Nanobody substitutions against a HicB-family antitoxin

The target is an antitoxin of the HicB family, from Pseudomonadota, and the sequence used here may be one domain of it: MSNTMTYRGYTASLTLDPEDKVIVGRVDDVDDIIMFHAENMVEFEANFHQIVDDYIVACQALGGMPEVPARSKLALP

The starting binder is a nanobody, numbered straight along the chain: DVQLVESGGGSVQAGGSLRLSCAASGKISDIKSMGWFRQAPGKEREGVAAGTTSGRFPYYADSVKGRFTVSLDNAENTVYLQMNSLKPEDTALYYCAASNAPAIIFFVPQFYDYWGQGTQVTVSS

Backbone model:
């Protein structure tokens, strides 16, 4: 089973990296390569939320729309 | 702070190889990600290859996949870009970039805090 987390319509999967003793996250189903890492799940969630927020802001500043994963196109609040 | 210096650029015939180096100095223990970008005249800067400093999560632009390889030398604090089977379309100014943030979007320049001055690669047909 894989662990995933969702935020603002984006889903991240996580991978343990025992050599560096970190948790590595990757946002799924977008062409952009969005990655983050943390030493625990509290940091993981915070870093995930932050990079998603930053991604959306960066896309809006360029006059574009952030990439929306296919699974997140359902009409969710 | 962190300083990045690229080297290894030059002129080569199509089908040839070059190896670019990016030497990092300063407070480099905080660097979490590094990447290679390139920009040809009249074109937008584009990501080429990027990864975490662990070396376990490299990503490559589709146009270079299978031809370019990123590697690290932690003893020398240097990141390399091995470029094989070079094409005239690879002609560009190549930049090394680094980020100390715990999160990144690999091929987006605004997420990188530190930049080198660039090294020119010219591939003749």
């Amino acid at each position: 089973m894989s662990n995933t987390m969702t935020y603002r319509g984006y889903t991240a999967s996580l991978t343990l990296d025992p050599e560096d003793k970190v948790i590595v996250g990757r946002v799924d189903d977008v062409d952009d390569i969005i990655m983050f890492h943390a030493e625990n799940m509290v940091e993981f969630e915070a870093n995930f939320h932050q990079i998603v927020d930053d991604y959306i802001v960066a896309c809006q500043a360029l006059g574009g729309m952030p990439e929306v994963p296919a699974r997140s196109k359902l009409a969710l609040p | 702070d962190v300083q990045l210096v690229e080297s290894g650029g030059g002129s080569v015939q199509a089908g040839g190889s070059l190896r670019l180096s990016c030497a990092a100095s300063g407070k480099i223990s905080d660097i979490k990600s590094m990447g290679w970008f390139r920009q040809a005249p009249g074109k937008e800067r584009e990501g080429v290859a990027a990864g975490t400093t662990s070396g376990r999560f490299p990503y490559y632009a589709d146009s270079v996949k299978g031809r370019f390889t990123v590697s690290l030398d932690n003893a020398e604090n240097t990141v390399y870009l091995q470029m094989n089977s070079l094409k005239p379309e690879d002609t560009a100014l190549y930049y090394c970039a680094a980020s100390n943030a715990p999160a990144i979007i690999f091929f987006v320049p605004q997420f990188y805090d530190y930049w080198g001055q660039g090294t020119q690669v010219t591939v003749s047909s």

No one has measured any of this binding: the structures are computed models, and each outcome is an estimate drawn from the predicted interface.

We begin with A101K, in the third binding loop, CDR3, and the baseline here is the starting nanobody. The A101K variant shows reduced predicted binding to the target. In the baseline, the binder's Ala101 sits at the edge of the interface, with only a slight touch on the target's His37. Lysine is much longer and carries a positive charge, and with it the prediction no longer settles on a dependable placement of the binder, so there are no new contacts to read. A likely reason is that the long, charged chain has no obvious partner beside His37. The baseline stays as it was.

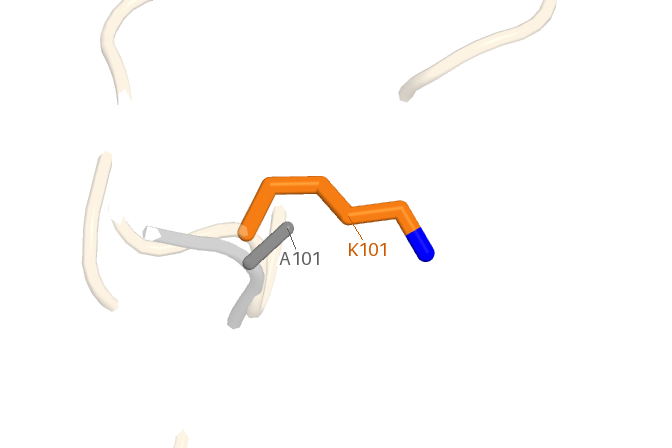
A101K laid onto the earlier design's pose, with the old side chain in gray and the new one in orange; target residues are blue in these views, but none lies close enough to be drawn here. Only one of the repeated predictions is pictured each time, with dashes for its possible hydrogen bonds; the description keeps to bonds found in a majority of the models.

Now I105V, also in CDR3. In the event of I105V, affinity for the target will probably increase. The binder's Ile105 rests against Ile34, Ile51 and Tyr55 of the target, a largely greasy patch. Valine is greasy too, but one carbon smaller, and it keeps Ile34 and Ile51 while giving up Tyr55. Elsewhere, the binder's Gln110 gains contact with the target's Ala58, and the backbone of Pro102 loses one of its two hydrogen bonds to His37. That is a mixed ledger, and the contacts alone don't explain the gain. Val105 is carried forward, so the baseline now has it.

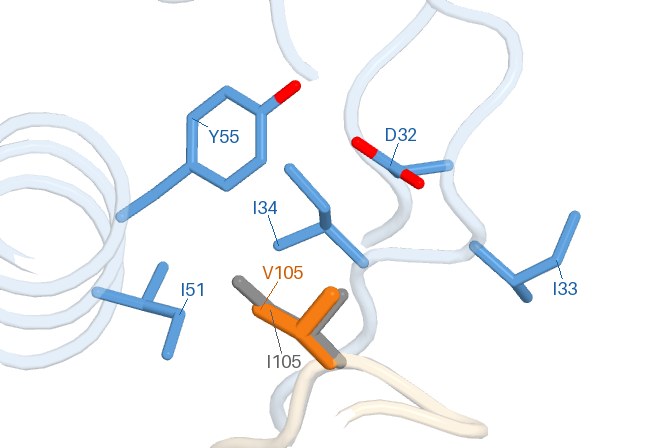
I105V beside the target's Asp32, Ile33, Ile34, Ile51 and Tyr55.

The next substitution is F111L, near the end of CDR3. With F111L, binding is predicted to come out far weaker than for the baseline. The binder's Phe111 lies against Ile51, Asp54 and Ala58, all on helices of the target. Leucine is still greasy, but it is smaller and has no aromatic ring, and the model can't place this variant with any confidence. We can infer that being water-averse is not enough at this position, and that the broad ring of phenylalanine matters. Phe111 stays in the baseline.

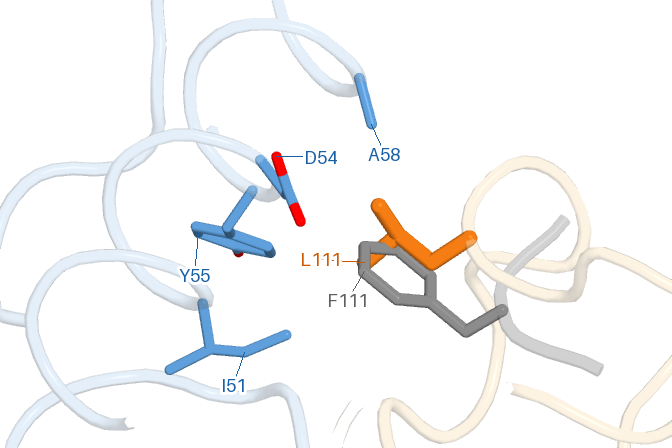
F111L beside the target's Ile51, Asp54, Tyr55 and Ala58.

F57K/P102N/I104F changes three positions together, one in the second loop, CDR2, and two in CDR3. The model says F57K/P102N/I104F weakens the interface with the target. Phe57 of the binder touches Val24 and Met35, and Lys57 holds neither steadily. Asn102 keeps the backbone pairing with His37 but drops Pro102's contact with Asn47. Phe104 keeps its backbone bond to Met35 and adds side-chain contact with Met35, Phe36 and His37. Around them, Thr52 reaches His37 and Phe107 reaches Ile33, while Lys32 lets go of His37. One plausible cost is a charged lysine replacing a greasy ring beside Val24 and Met35, but the three changes came together, so none can be blamed alone. None is kept.

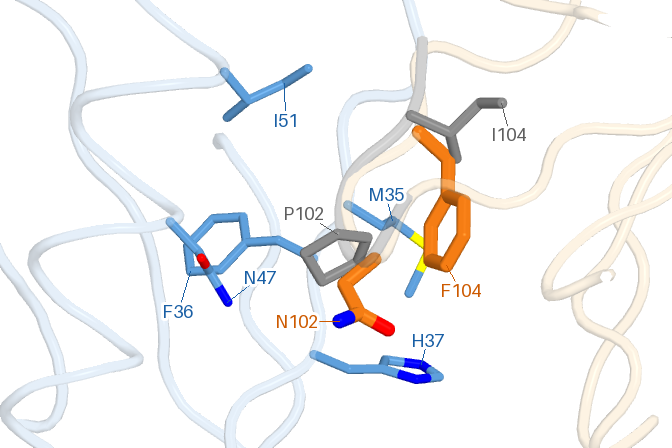
I104F and P102N beside the target's Met35, Phe36, His37, Asn47 and Ile51.

Back in CDR2, we take Y59W. The Y59W change is expected to hurt binding. The binder's Tyr59 does two jobs in the baseline: it hydrogen-bonds to the target's Arg26, and its ring lies against Ile33 and Met35. Trp59 still touches Ile33 and now lies against Arg26, but the hydrogen bond and the contact with Met35 are gone. Phe57 picks up a contact with Asp17. The likely reason for the drop is that a larger aromatic surface doesn't make up for the lost polar bond. Tyr59 remains in the baseline.

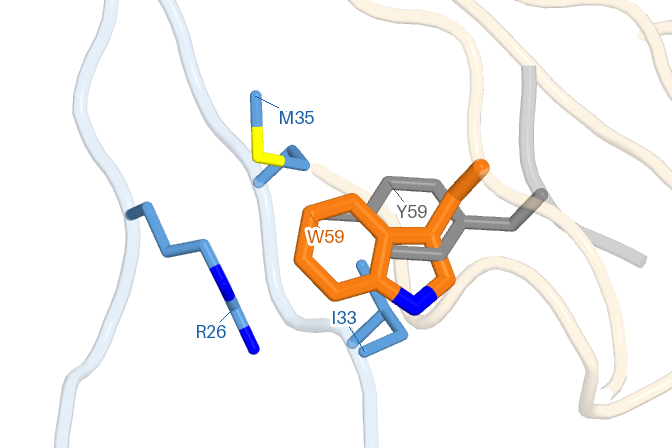
Y59W beside the target's Arg26, Ile33 and Met35.

F57W/Y59F/V105F puts aromatic side chains at three positions, two in CDR2 and one in CDR3. The F57W/Y59F/V105F variant shows greatly reduced predicted binding to the target. Before the change, Phe57 covers Val24 and Met35, Tyr59 bonds to Arg26 and covers Ile33 and Met35, and Val105 sits against Ile34 and Ile51. Afterwards the model commits to no placement, and all of those contacts become unreadable. Phe59 lacks the hydroxyl that tyrosine uses for its hydrogen bond, and Phe105 is far bulkier than valine. Either could contribute, but the variant can't separate them. The baseline doesn't change.

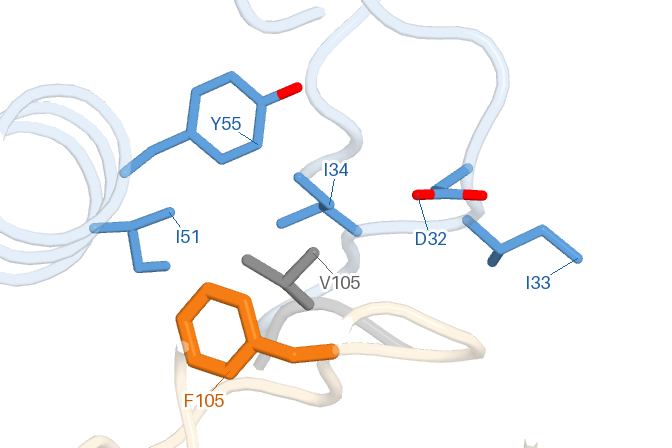
V105F beside the target's Asp32, Ile33, Ile34, Ile51 and Tyr55.

Then comes A103I, in the middle of CDR3. In the event of A103I, affinity for the target will probably decrease, and by a wide margin. The binder's Ala103 is a tiny side chain resting on Phe36 and Ile51 of the target. Isoleucine is just as greasy but much larger, and with it the predicted binding arrangement is no longer reliable. Since the greasy character is preserved, the inference is about size: there seems to be little spare room between Ala103 and the target. Ala103 stays.

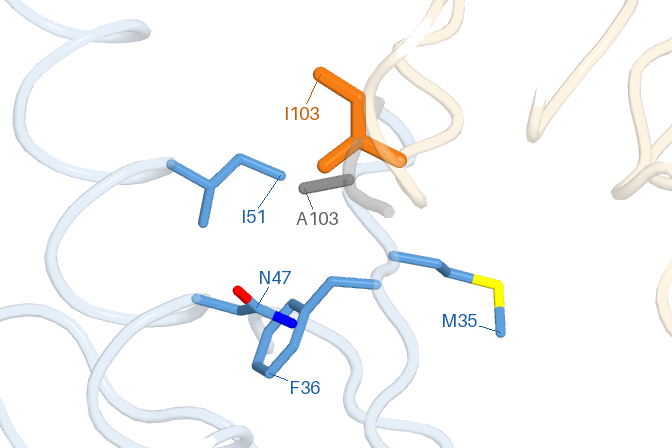
A103I beside the target's Met35, Phe36, Asn47 and Ile51.

Y59F/P102V/F111T spans CDR2 and both ends of the CDR3 contact region. With Y59F/P102V/F111T, binding is predicted to come out far weaker than for the baseline. Tyr59 brings its bond to Arg26 and its contacts with Ile33 and Met35; Pro102 pairs through its backbone with His37 and touches Asn47; Phe111 covers Ile51, Asp54 and Ala58. In the variant, none of these can be assigned with confidence. Threonine is small and partly polar, a poor stand-in for a large aromatic ring, and that fits the earlier loss with leucine at 111. Still, three substitutions share this result, and the baseline is kept.

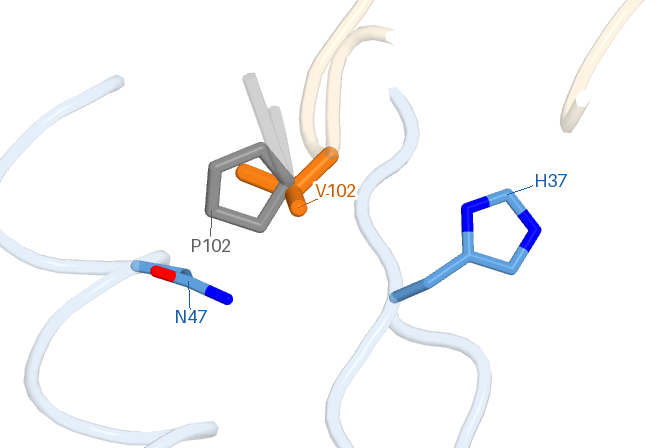
P102V beside the target's His37 and Asn47.

Position 111 returns with F111K on its own. The model says F111K severely weakens the interface with the target. The binder's Phe111 again starts out against Ile51, Asp54 and Ala58. There is an acid in that group, so one might hope for a charge pair between Lys111 and Asp54, but the model offers no trustworthy placement that shows one. The probable reason is that a flexible charged chain can't replace the ring's contact with Ile51 and Ala58. Phe111 stays in the baseline.

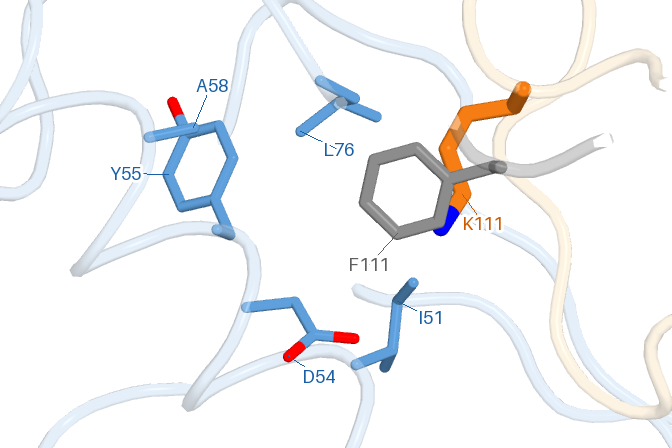
F111K beside the target's Ile51, Asp54, Tyr55, Ala58 and Leu76.

V108R is also in CDR3. The V108R change is expected to help binding. The binder's Val108 has no lasting contact with the target in the baseline. Arg108 reaches Asp32, a loop residue of the target, lies against it and forms a salt bridge with it. Phe107 next door also gains contact with Ile33. The simplest inference is attraction between opposite charges, at a position where the old side chain was contributing little. Arg108 joins Val105 in the baseline.

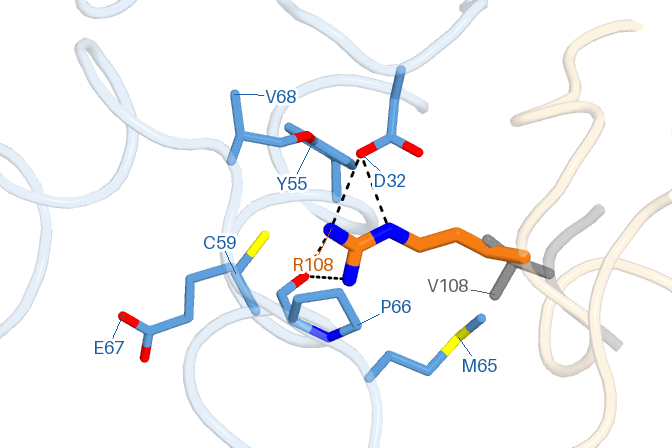
V108R beside the target's Asp32, Tyr55, Cys59, Met65, Pro66, Glu67 and Val68.

In the first loop, CDR1, we have K32H. The K32H variant shows essentially unchanged predicted binding to the target. The binder's Lys32 lies against the target's His37, and His32 does the same. Away from the substitution, Tyr59 loses its hydrogen bond to Arg26, yet the overall estimate hardly moves. The kept contact with His37 probably explains why the swap is tolerated. With no clear gain, the baseline keeps Lys32.

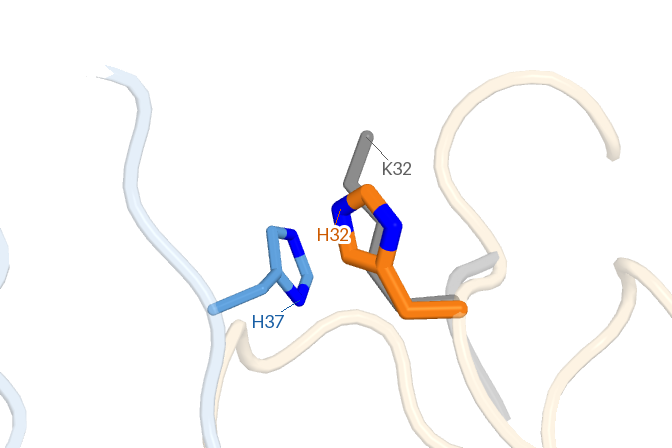
K32H beside the target's His37.

S54Y/R56Q/F106L combines two CDR2 positions with one in CDR3. In the event of S54Y/R56Q/F106L, affinity for the target will probably increase. Ser54 of the binder only grazes Asp20, whereas Tyr54 spreads over Val24, Met35, Phe36 and His37, and its side chain hydrogen-bonds to the backbone of Met35. Arg56 had salt bridges with Asp17, Glu19 and Asp20; Gln56 has no lasting contact. Leu106 keeps the backbone pairing with Ile33 and its side-chain contact there, but not Phe106's contact with Met35. The whole binder also shifts in the model, with Phe57 leaving Met35 and Phe107 leaving Ile33. Tyr54's new contacts are a likely source of the gain, though the variant can't prove it. All three changes enter the baseline.

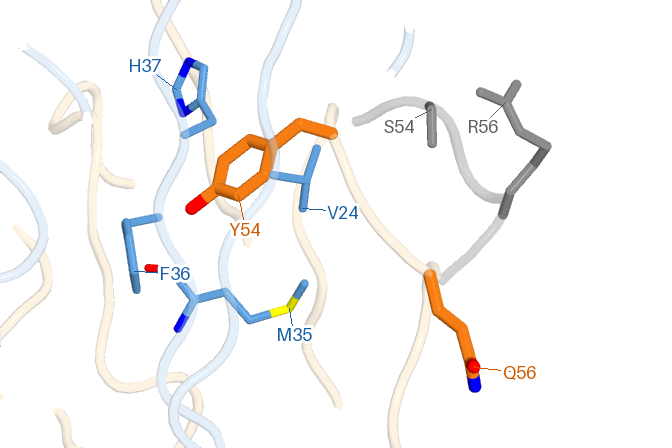
S54Y and R56Q, with the old binder laid onto the new pose, beside the target's Val24, Met35, Phe36 and His37.

With this baseline, Y54S/V105I/R108M restores the starting residues at 54 and 105 and puts a new one at 108. With Y54S/V105I/R108M, binding is predicted to come out far weaker than for the baseline. Ser54 is left with faint touches on Asp17, Asp20, Val22 and Val24. Ile105 keeps Ile34, Ile51 and Tyr55 but loses the contact Val105 now has with Asp32. Met108 touches Tyr55, but having no charge it can't keep the salt bridge to Asp32. The binder shifts again, and Thr52 gains Met35. Losing the tyrosine's contacts and the charge pair together plausibly accounts for the size of the drop, but their shares can't be told apart. The baseline stands.

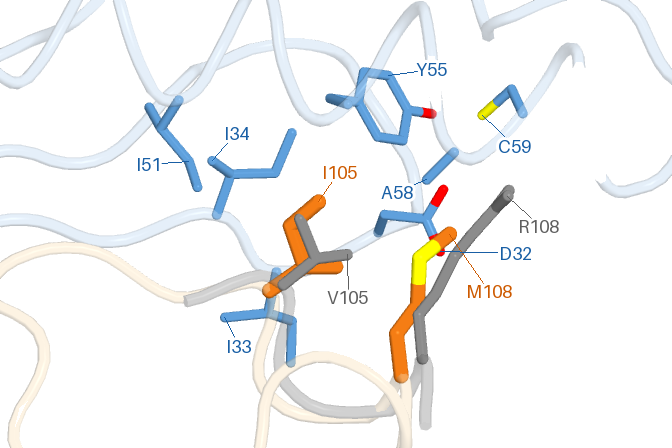
V105I and R108M beside the target's Asp32, Ile33, Ile34, Ile51, Tyr55, Ala58 and Cys59.

Y54T tests position 54 alone. The model says Y54T weakens the interface with the target. Tyr54 covers Val24, Met35, Phe36 and His37 and bonds to Met35's backbone; Thr54 keeps only His37, and the pose moves. Threonine has a hydroxyl too, so the inference is that the large ring, with its reach, is what this spot rewards. Tyr54 stays in the baseline.

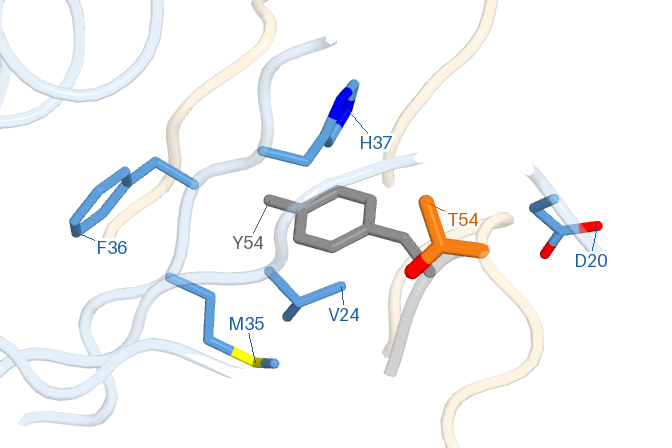
Y54T beside the target's Asp20, Val24, Met35, Phe36 and His37.

L106V is a small change in CDR3. The L106V change is predicted to be neutral for binding. Leu106 pairs with Ile33 through its backbone and rests its side chain there, and Val106 does both as well. Thr52 gains Met35 and Phe107 gains Ile33, without a clear effect on the estimate. Both side chains are compact and greasy, which probably explains the tie. The baseline keeps Leu106.

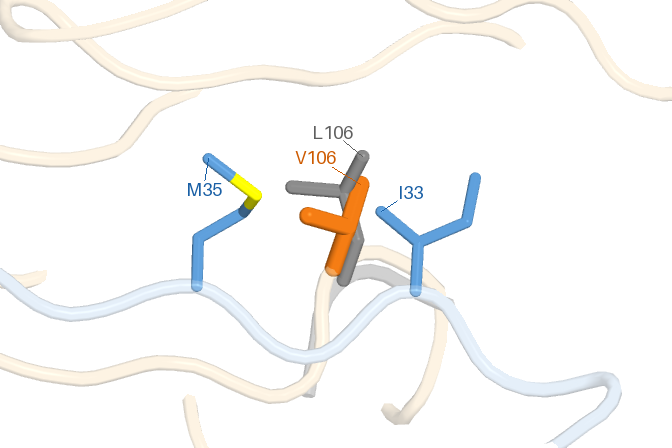
L106V beside the target's Ile33 and Met35.

V105L returns to position 105. The V105L variant shows greatly reduced predicted binding to the target. Val105 touches Asp32, Ile34, Ile51 and Tyr55; Leu105 keeps the last three but loses Asp32, and Arg108 no longer lies against Asp32 either. Leucine is larger than valine and branches farther out, so a poorer fit is a reasonable inference, though the modest contact changes don't fully explain so large a drop. Val105 stays.

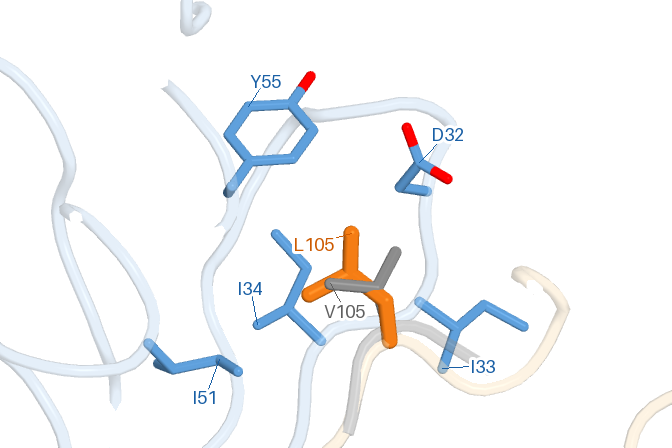
V105L beside the target's Asp32, Ile33, Ile34, Ile51 and Tyr55.

That leaves the baseline from S54Y/R56Q/F106L as the best design overall. It carries S54Y/R56Q/I105V/F106L/V108R relative to the start, and its binding is predicted to be far stronger: DVQLVESGGGSVQAGGSLRLSCAASGKISDIKSMGWFRQAPGKEREGVAAGTTYGQFPYYADSVKGRFTVSLDNAENTVYLQMNSLKPEDTALYYCAASNAPAIVLFRPQFYDYWGQGTQVTVSS

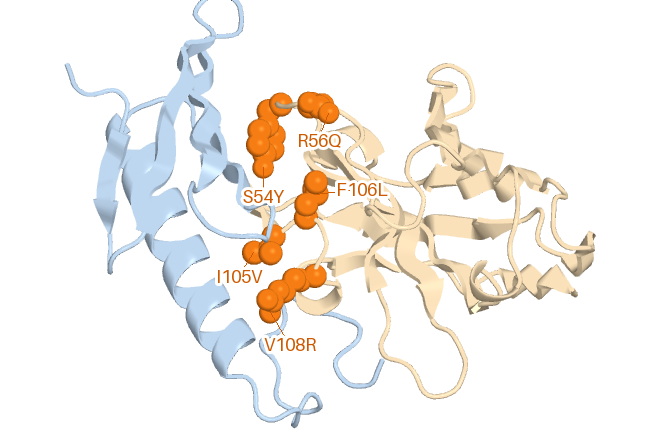
The whole final complex, with the target in pale blue, the binder in pale orange and the side chains that differ from the start as orange spheres.

So what does this target want from a binder? The predictions favor a CDR3 that pairs through its backbone with the target's Ile33, Met35 and His37, and side chains matched closely to the surface around that strand. Position 111 wants phenylalanine, against Ile51, Asp54 and Ala58; leucine and lysine each fail there alone. Position 103 wants something as small as alanine, since isoleucine costs a great deal. Position 105 favors valine: it beats isoleucine in the starting context, and leucine does badly later. Position 106 accepts leucine or valine equally.

Around that core, position 108 favors arginine, opposite Asp32. Position 54 favors a large aromatic, with tyrosine clearly ahead of threonine. Tyrosine at 59 is better than tryptophan, and its bond to Arg26 seems useful, though the K32H result suggests the estimate can hold without it. At 32, lysine and histidine do equally well beside His37.

Some lessons stay open. Changes at 57 and 102 were tried only in groups that lost, so keeping phenylalanine and proline is the cautious choice, not a proven need. Arg56's salt bridges disappeared in a group that gained, so they don't look essential, but glutamine hasn't been shown to be better. What the predictions warn against is extra bulk at 103, a lysine at 101, and anything that gives up the ring at 111.